# Tuning a nanobody against amicyanin-alpha

The target is amicyanin-alpha: MRSVWRRAALIVLAQALAVPAPAGEVVQVKINDLAFVPAEITVKVGDKIEWVNEDFIDHTATAKSGEWDVMVPAGKSGQVPLDHAATITYFCRVHPGMTGTIQVSADR

The starting nanobody, numbered sequentially rather than by an antibody scheme: QLQLVESGGGLVQAGGSLRLSCTASGSTRLAGWFRQGPGKEREFVAVIRWSDGITYYVDSVKGRFTISRDNAKNTLYLQMNSLKSEDTAVYYCAARSLSDSLETYWGKGTRVTVSS

This is the structural model for those sequences.
């Protein structure tokens, strides 16, 4: 990955310095039976998390740091982008025993 | 197909108690109670995870309501104590079948009226 970027440096280039970046992936986490499934994931900077609520009750995905708070109504979905490397713990505000961990890798 | 039948609603004075029952026609995974008061949207009341008995409640009923289950009877209960006029509603049982994890089944509801 990194060696590709030094090539894009470079040339004819005036208004065409935009290099096609790999699109980040959408990584699904299901909400089922009062749990985030899977509860622990590893993703890369630039990815998005999509929570798909398969329960019949409303949930949130709320970062413990407070940096995001995603509402996920029953039968709906919610997304958040991941824009920096971190280990993020999160929970449902309504059901605090529902917890999850996202490891966001810089390796992209 | 899961069928849910609620019972136990009625008229009760404020401060009183009622116990609601919901009998399921089969095994459940996640089961709970919702209610709809006059002129209001249906709201969450309580939920129990059948496998381990973990429970959650809406804040307005904590300490007054207790959700429980009887696994042998496929029956969900809501013990409602210290009832207030604000608890007046139609109470609905909801459940997820053990055999069909994606479909939610609802009962027809049972009416609770709390007189002041």
């Amino acid at each position: 990955m990194r060696s590709v970027w030094r090539r894009a440096a470079l040339i004819v280039l005036a208004q065409a310095l935009a290099v096609p970046a790999p699109a980040g992936e959408v990584v699904q986490v299901k909400i089922n039976d009062l749990a985030f499934v899977p509860a622990e994931i590893t993703v890369k900077v630039g990815d998005k998390i999509e929570w798909v609520n398969e329960d019949f009750i409303d949930h949130t995905a709320t970062a413990k740091s407070g940096e995001w708070d995603v509402m996920v109504p029953a039968g709906k979905s919610g997304q958040v982008p991941l824009d920096h490397a971190a280990t993020i713990t999160y929970f449902c505000r309504v059901h605090p025993g529902m917890t999850g961990t996202i490891q966001v890798s810089a390796d992209r | 197909q899961l069928q849910l039948v609620e019972s136990g609603g009625g008229l009760v004075q404020a401060g009183g108690s009622l116990r609601l029952s919901c009998t399921a026609s089969g095994s459940t995974r996640l089961a709970g109670w919702f209610r709809q008061g006059p002129g209001k949207e249906r709201e969450f009341v309580a939920v129990i995870r059948w496998s381990d008995g973990i429970t959650y409640y809406v804040d307005s009923v904590k300490g007054r309501f207790t959700i429980s289950r009887d696994n042998a009877k496929n029956t969900l209960y809501l013990q409602m104590n210290s009832l207030k006029s604000e608890d007046t509603a139609v109470y609905y049982c909801a459940a997820r079948s053990l055999s069909d994890s994606l479909e939610t089944y609802w009962g027809k509801g049972t009416r609770v009226t709390v007189s002041s």

All structures and binding effects here are model predictions, and experiments might show something different.

## Design 1: Arg29Asn + Arg49Asn

Were the binder to take on Arg29Asn + Arg49Asn, the predicted result would be weaker binding. Binder Arg29 forms a salt bridge with target Asp33 and a hydrogen bond with target Asn32, whereas Asn29 only hydrogen-bonds to that aspartate. Binder Asn49 keeps arginine's bond to the aspartate's backbone but loses its packing, and binder Tyr56 loses its hydrogen bond to the backbone of target Gly97. Short, neutral side chains may suit this acidic spot less well, though neither substitution is tested alone.

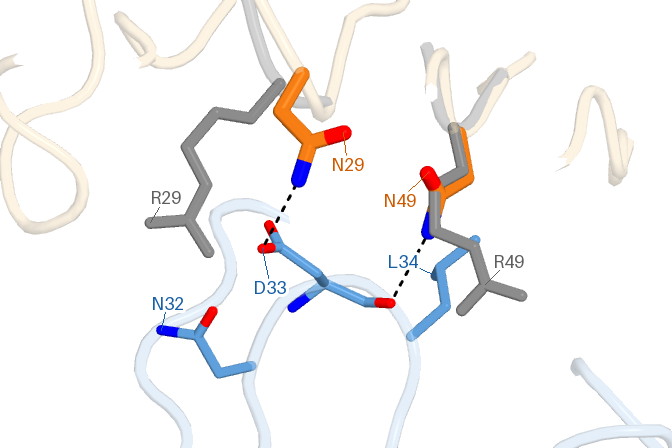
Arg29Asn + Arg49Asn beside target Asn32, Asp33 and Leu34, with old side chains in gray, new ones in orange and target residues in blue. The close-ups each come from a single predicted structure, whose polar contacts are dashed; some don't hold up in repeat predictions, and the text doesn't count them.

## Design 2: Arg49Tyr + Tyr56Arg

The Arg49Tyr + Tyr56Arg variant is predicted to bind far less readily than the starting design. Originally, binder Arg49 lies against target Asp33, and binder Tyr56 against target Leu34 and His95. The variant has no reliable placement on the target, so its contacts are unknown. Moving a positive charge away from an aspartate and toward a leucine plausibly mismatches both sites.

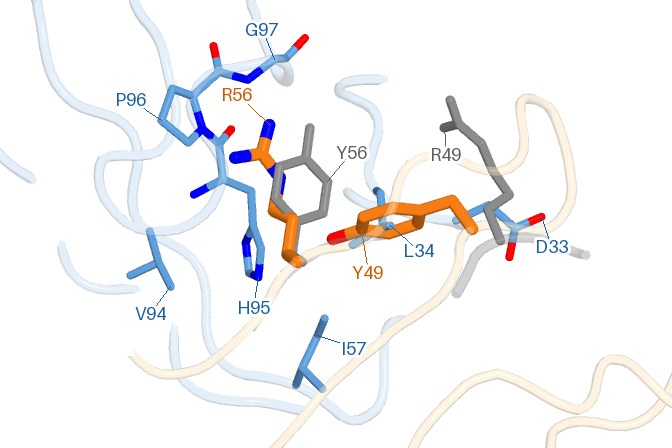
Arg49Tyr + Tyr56Arg laid onto the earlier design's pose, near target Asp33, Leu34, His95 and Gly97.

## Design 3: Val47Tyr

For Val47Tyr, predicted binding is much lower. Binder Val47 nestles against target Leu34 and Ile57, a natural match of nonpolar side chains. With tyrosine, no convincing complex emerges, probably because the ring needs more room than this spot offers.

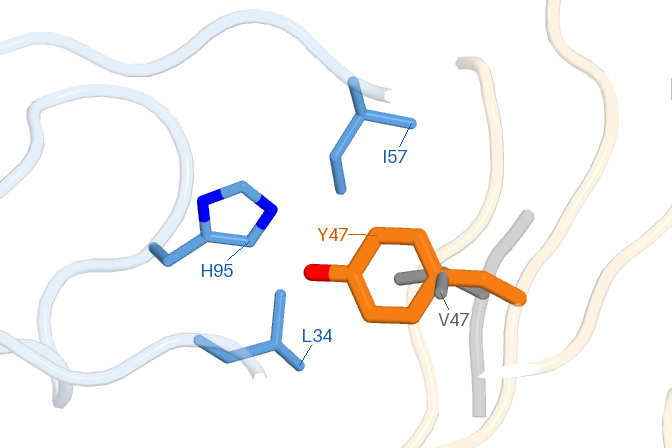
Val47Tyr with target Leu34, Ile57 and His95.

## Design 4: Leu30Val + Ala94Leu

Adopting Leu30Val + Ala94Leu would be expected to weaken binding. Binder Leu30 touches target Leu34, Asp55 and Phe56, while the shorter valine meets Asp33 and Phe56. Binder position 94 touches that same ring either way. Elsewhere, binder Val47 shifts from target Ile57 to Phe56, and the bond to target Gly97 disappears. Redistributing bulk around the ring seems to disturb the fit.

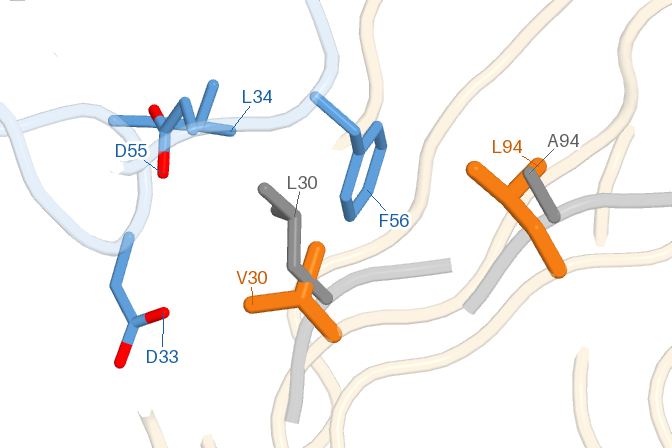
Leu30Val + Ala94Leu among target Asp33, Leu34, Asp55 and Phe56.

## Design 5: Arg49Lys

With Arg49Lys, the modelled binder associates less readily than the best design so far. Lysine preserves the positive charge and the hydrogen bond to the backbone of target Asp33, but no longer packs against that residue. Binder Tyr56 again lets go of target Gly97. Charge alone appears insufficient, and arginine's broad, flat tip may matter.

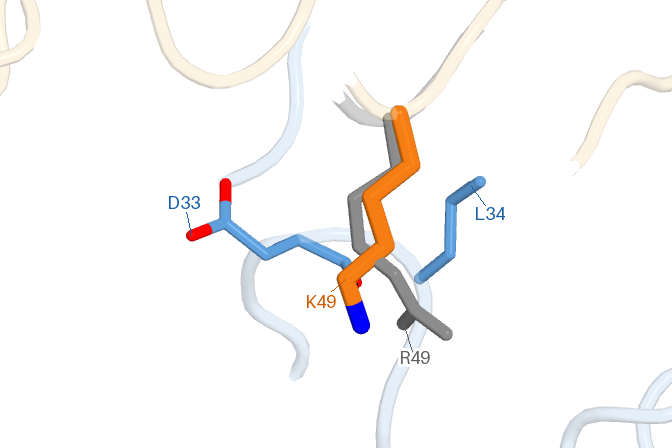
Arg49Lys next to target Asp33 and Leu34.

## Design 6: Thr104Met

For Thr104Met, computed binding is lower. Both side chains rest against target Phe56, so the longer methionine finds no new partner, while the bond to target Gly97 is lost. A compact residue may sit more easily beside the ring than a flexible one.

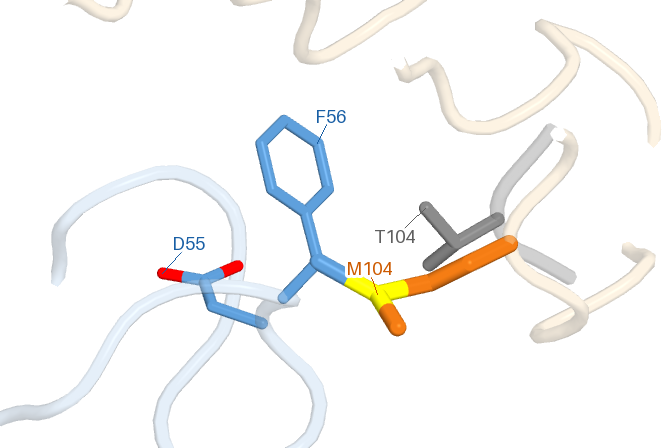
Thr104Met alongside target Asp55 and Phe56.

## Design 7: Tyr56Ile

Were the binder to carry Tyr56Ile, predicted binding would stay about the same. Isoleucine still touches target Leu34 and His95 and adds Val94, but has no hydroxyl to offer target Gly97. Nonpolar packing may compensate, which suggests that this hydrogen bond is dispensable. The substitution is not kept.

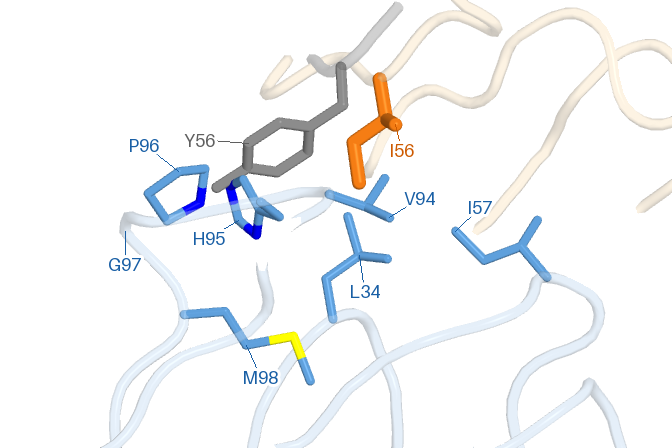
Tyr56Ile facing target Leu34, Val94, His95 and Gly97.

## Design 8: Leu30Tyr + Gly32Leu

The Leu30Tyr + Gly32Leu variant is expected to associate far less readily. Binder Leu30 already lies against target Leu34, Asp55 and Phe56, and binder Gly32 grazes the last of these. Enlarging both leaves no dependable bound structure. Crowding is a likely cause, but either substitution could be responsible.

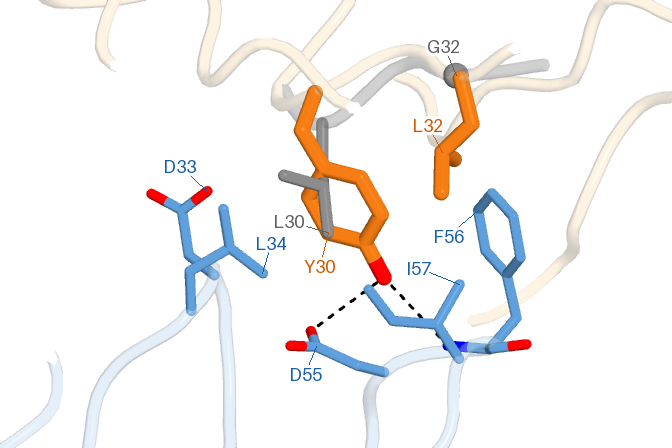
Leu30Tyr + Gly32Leu around target Leu34, Asp55, Phe56 and Ile57.

## Design 9: Thr28Ile + Arg49Lys

For Thr28Ile + Arg49Lys, predicted binding falls. Binder position 28 makes no lasting target contact before or after. This time binder Lys49 keeps both the backbone bond and the packing at target Asp33, although the bond to target Gly97 goes. Lost packing therefore cannot explain both lysine results.

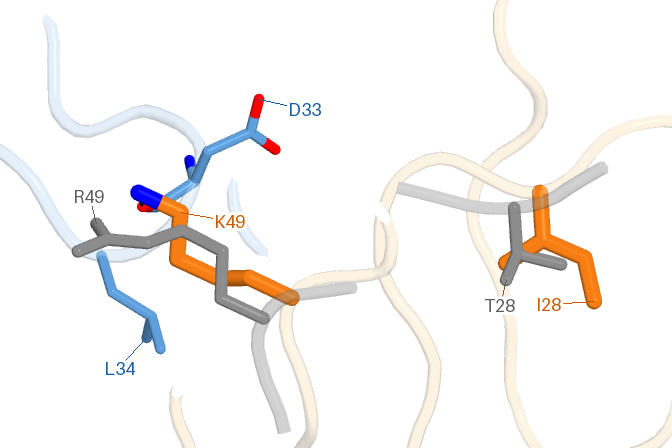
Thr28Ile + Arg49Lys, shown with target Asp33 and Leu34.

## Design 10: Ala95Val

Introducing Ala95Val would leave modelled binding essentially unchanged. Either residue only brushes target Phe56, and a new contact between binder Tyr56 and target Pro96 brings no evident benefit. The starting sequence remains the best design so far.

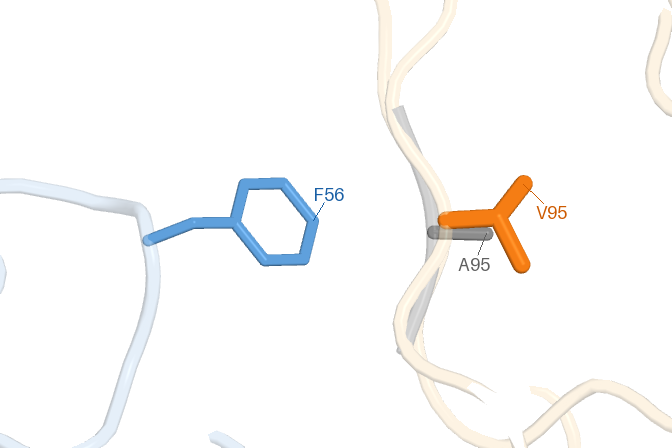
Ala95Val near target Phe56.

## Design 11: Thr55Ser + Leu102Lys

The Thr55Ser + Leu102Lys variant is predicted to bind more readily, and both substitutions carry forward. Binder Leu102 leans on target Glu54, but its replacement has no stable contact, and neither residue at binder position 55 has one. Binder Val47 gains contact with target Phe56. Lysine may suit the acidic surroundings better than leucine, but no salt bridge appears, and the credit cannot be divided.

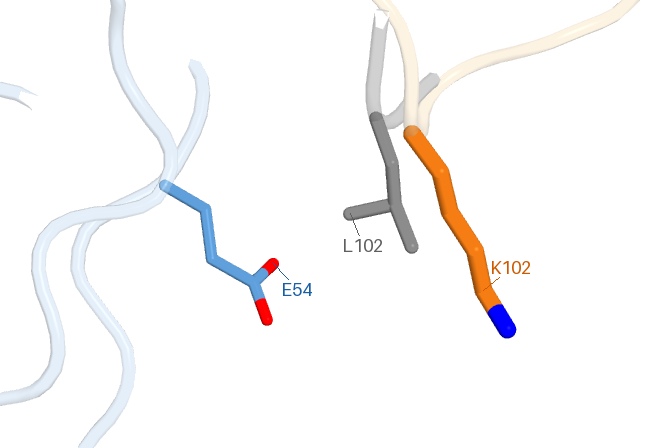
Leu102Lys with target Glu54.

## Design 12: Arg96Lys

For Arg96Lys, computed binding is higher than for Design 11, so the substitution stays. Lysine retains the hydrogen bond to the backbone of target Glu54 and the packing against Phe56, and also touches target Asp55. Its slimmer tip may fit this acidic loop better while keeping the positive charge.

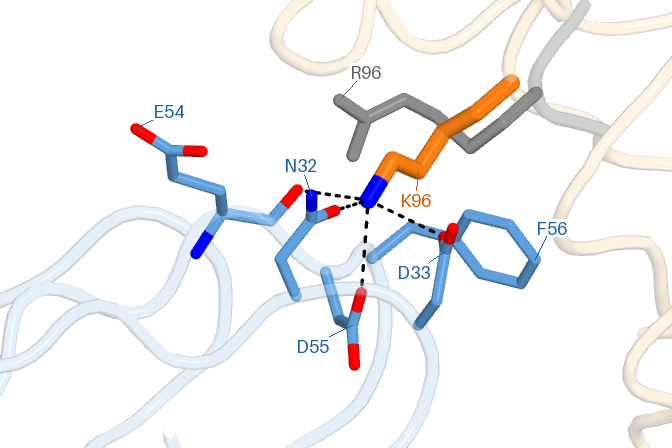
Arg96Lys beside target Glu54, Asp55 and Phe56.

## Design 13: Arg29His

Adding Arg29His would be expected to make little difference to binding, and it is not retained. In the best design so far, binder Arg29 simply rests against target Asp33 without its earlier salt bridge, and histidine does likewise. Arginine's charge seems unnecessary in this setting.

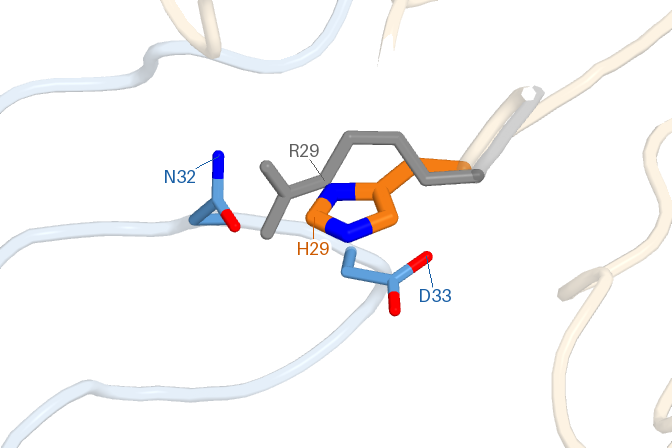
Arg29His next to target Asn32 and Asp33.

## Design 14: Gly32Tyr

With Gly32Tyr, the binder is predicted to associate far less readily than Design 12. Binder Gly32 only skims target Phe56, and the tyrosine variant cannot be placed with confidence. Glycine's lack of a side chain probably leaves room for the target's ring, a reading that also fits Design 8.

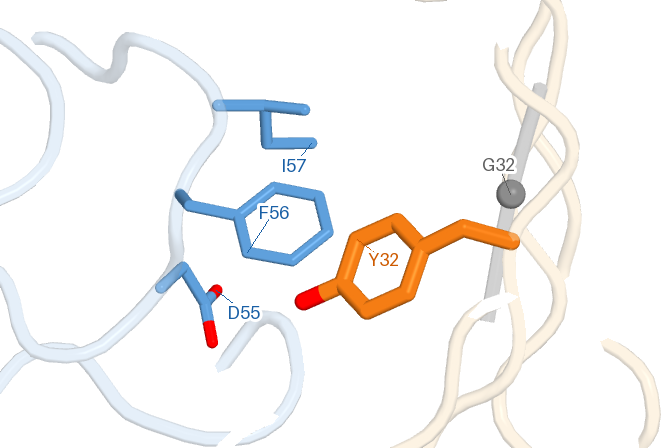
Gly32Tyr with target Asp55, Phe56 and Ile57.

## Design 15: Leu30Met

For Leu30Met, predicted binding holds steady. Methionine preserves the contacts with target Leu34, Asp55 and Phe56 and reaches Asp33 as well. A nonpolar chain of similar size apparently does the same job, and leucine stays.

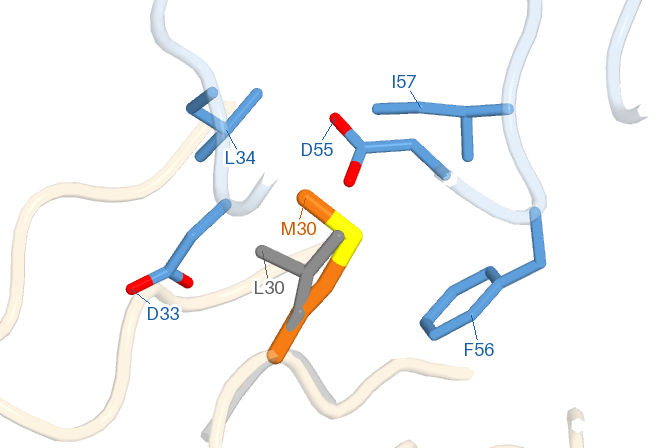
Leu30Met among target Asp33, Leu34, Asp55 and Phe56.

## Design 16: Leu98Pro

Were the binder to take on Leu98Pro, the predicted result would be stronger binding than Design 12, and the substitution is kept. Neither residue makes a persistent target contact, so contacts do not explain the gain. Proline restricts the backbone and might steady the binder loop that carries Lys96.

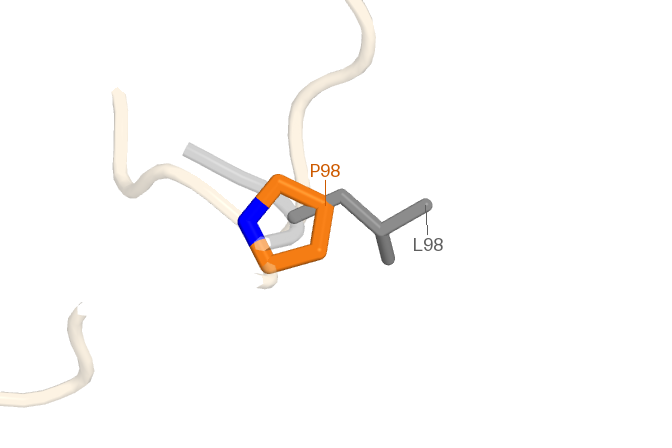
Leu98Pro, with no target residue close enough to be drawn.

## What the target wants

The overall best is Design 16, which carries Thr55Ser + Arg96Lys + Leu98Pro + Leu102Lys. It is predicted to bind far better than the start, and its interface is modelled with confidence.

Its sequence: QLQLVESGGGLVQAGGSLRLSCTASGSTRLAGWFRQGPGKEREFVAVIRWSDGISYYVDSVKGRFTISRDNAKNTLYLQMNSLKSEDTAVYYCAAKSPSDSKETYWGKGTRVTVSS

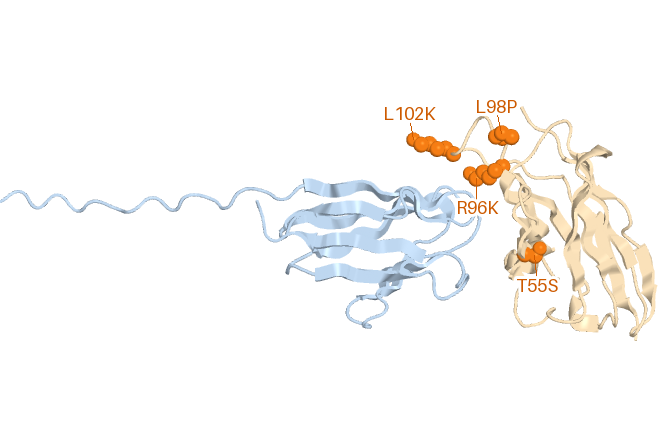
The whole final complex, with the target in pale blue, the binder in pale orange and side chains that differ from the start as orange spheres.

The predictions favor a close-fitting, largely nonpolar cradle for target Phe56 and Ile57. Binder Leu30, Ala94 and Thr104 meet the phenylalanine, Phe44 meets the isoleucine, and Phe34 and Val47 touch both. Leucine or methionine serves at binder position 30, while tyrosine or isoleucine at binder position 56 covers target Leu34 and His95.

Around this core, they favor polar side chains matched to the target's acidic loops. Binder Arg49 hydrogen-bonds to the backbone of target Asp33 and Leu34, and binder Lys96 and Ser101 to target Glu54. Binder Arg29 regains its salt bridge to target Asp33 in the final model, though histidine is tolerated in Design 13. Arginine and lysine are not interchangeable: position 49 prefers the former and position 96 the latter. Binder Pro98 and the Ser55 and Lys102 pair also help, without steady contacts of their own.

Above all, the predictions argue against bulky replacements for binder Gly32 and Val47, and against exchanging binder Arg49 and Tyr56. Methionine at binder position 104 and the Leu30Val + Ala94Leu pair are also best avoided.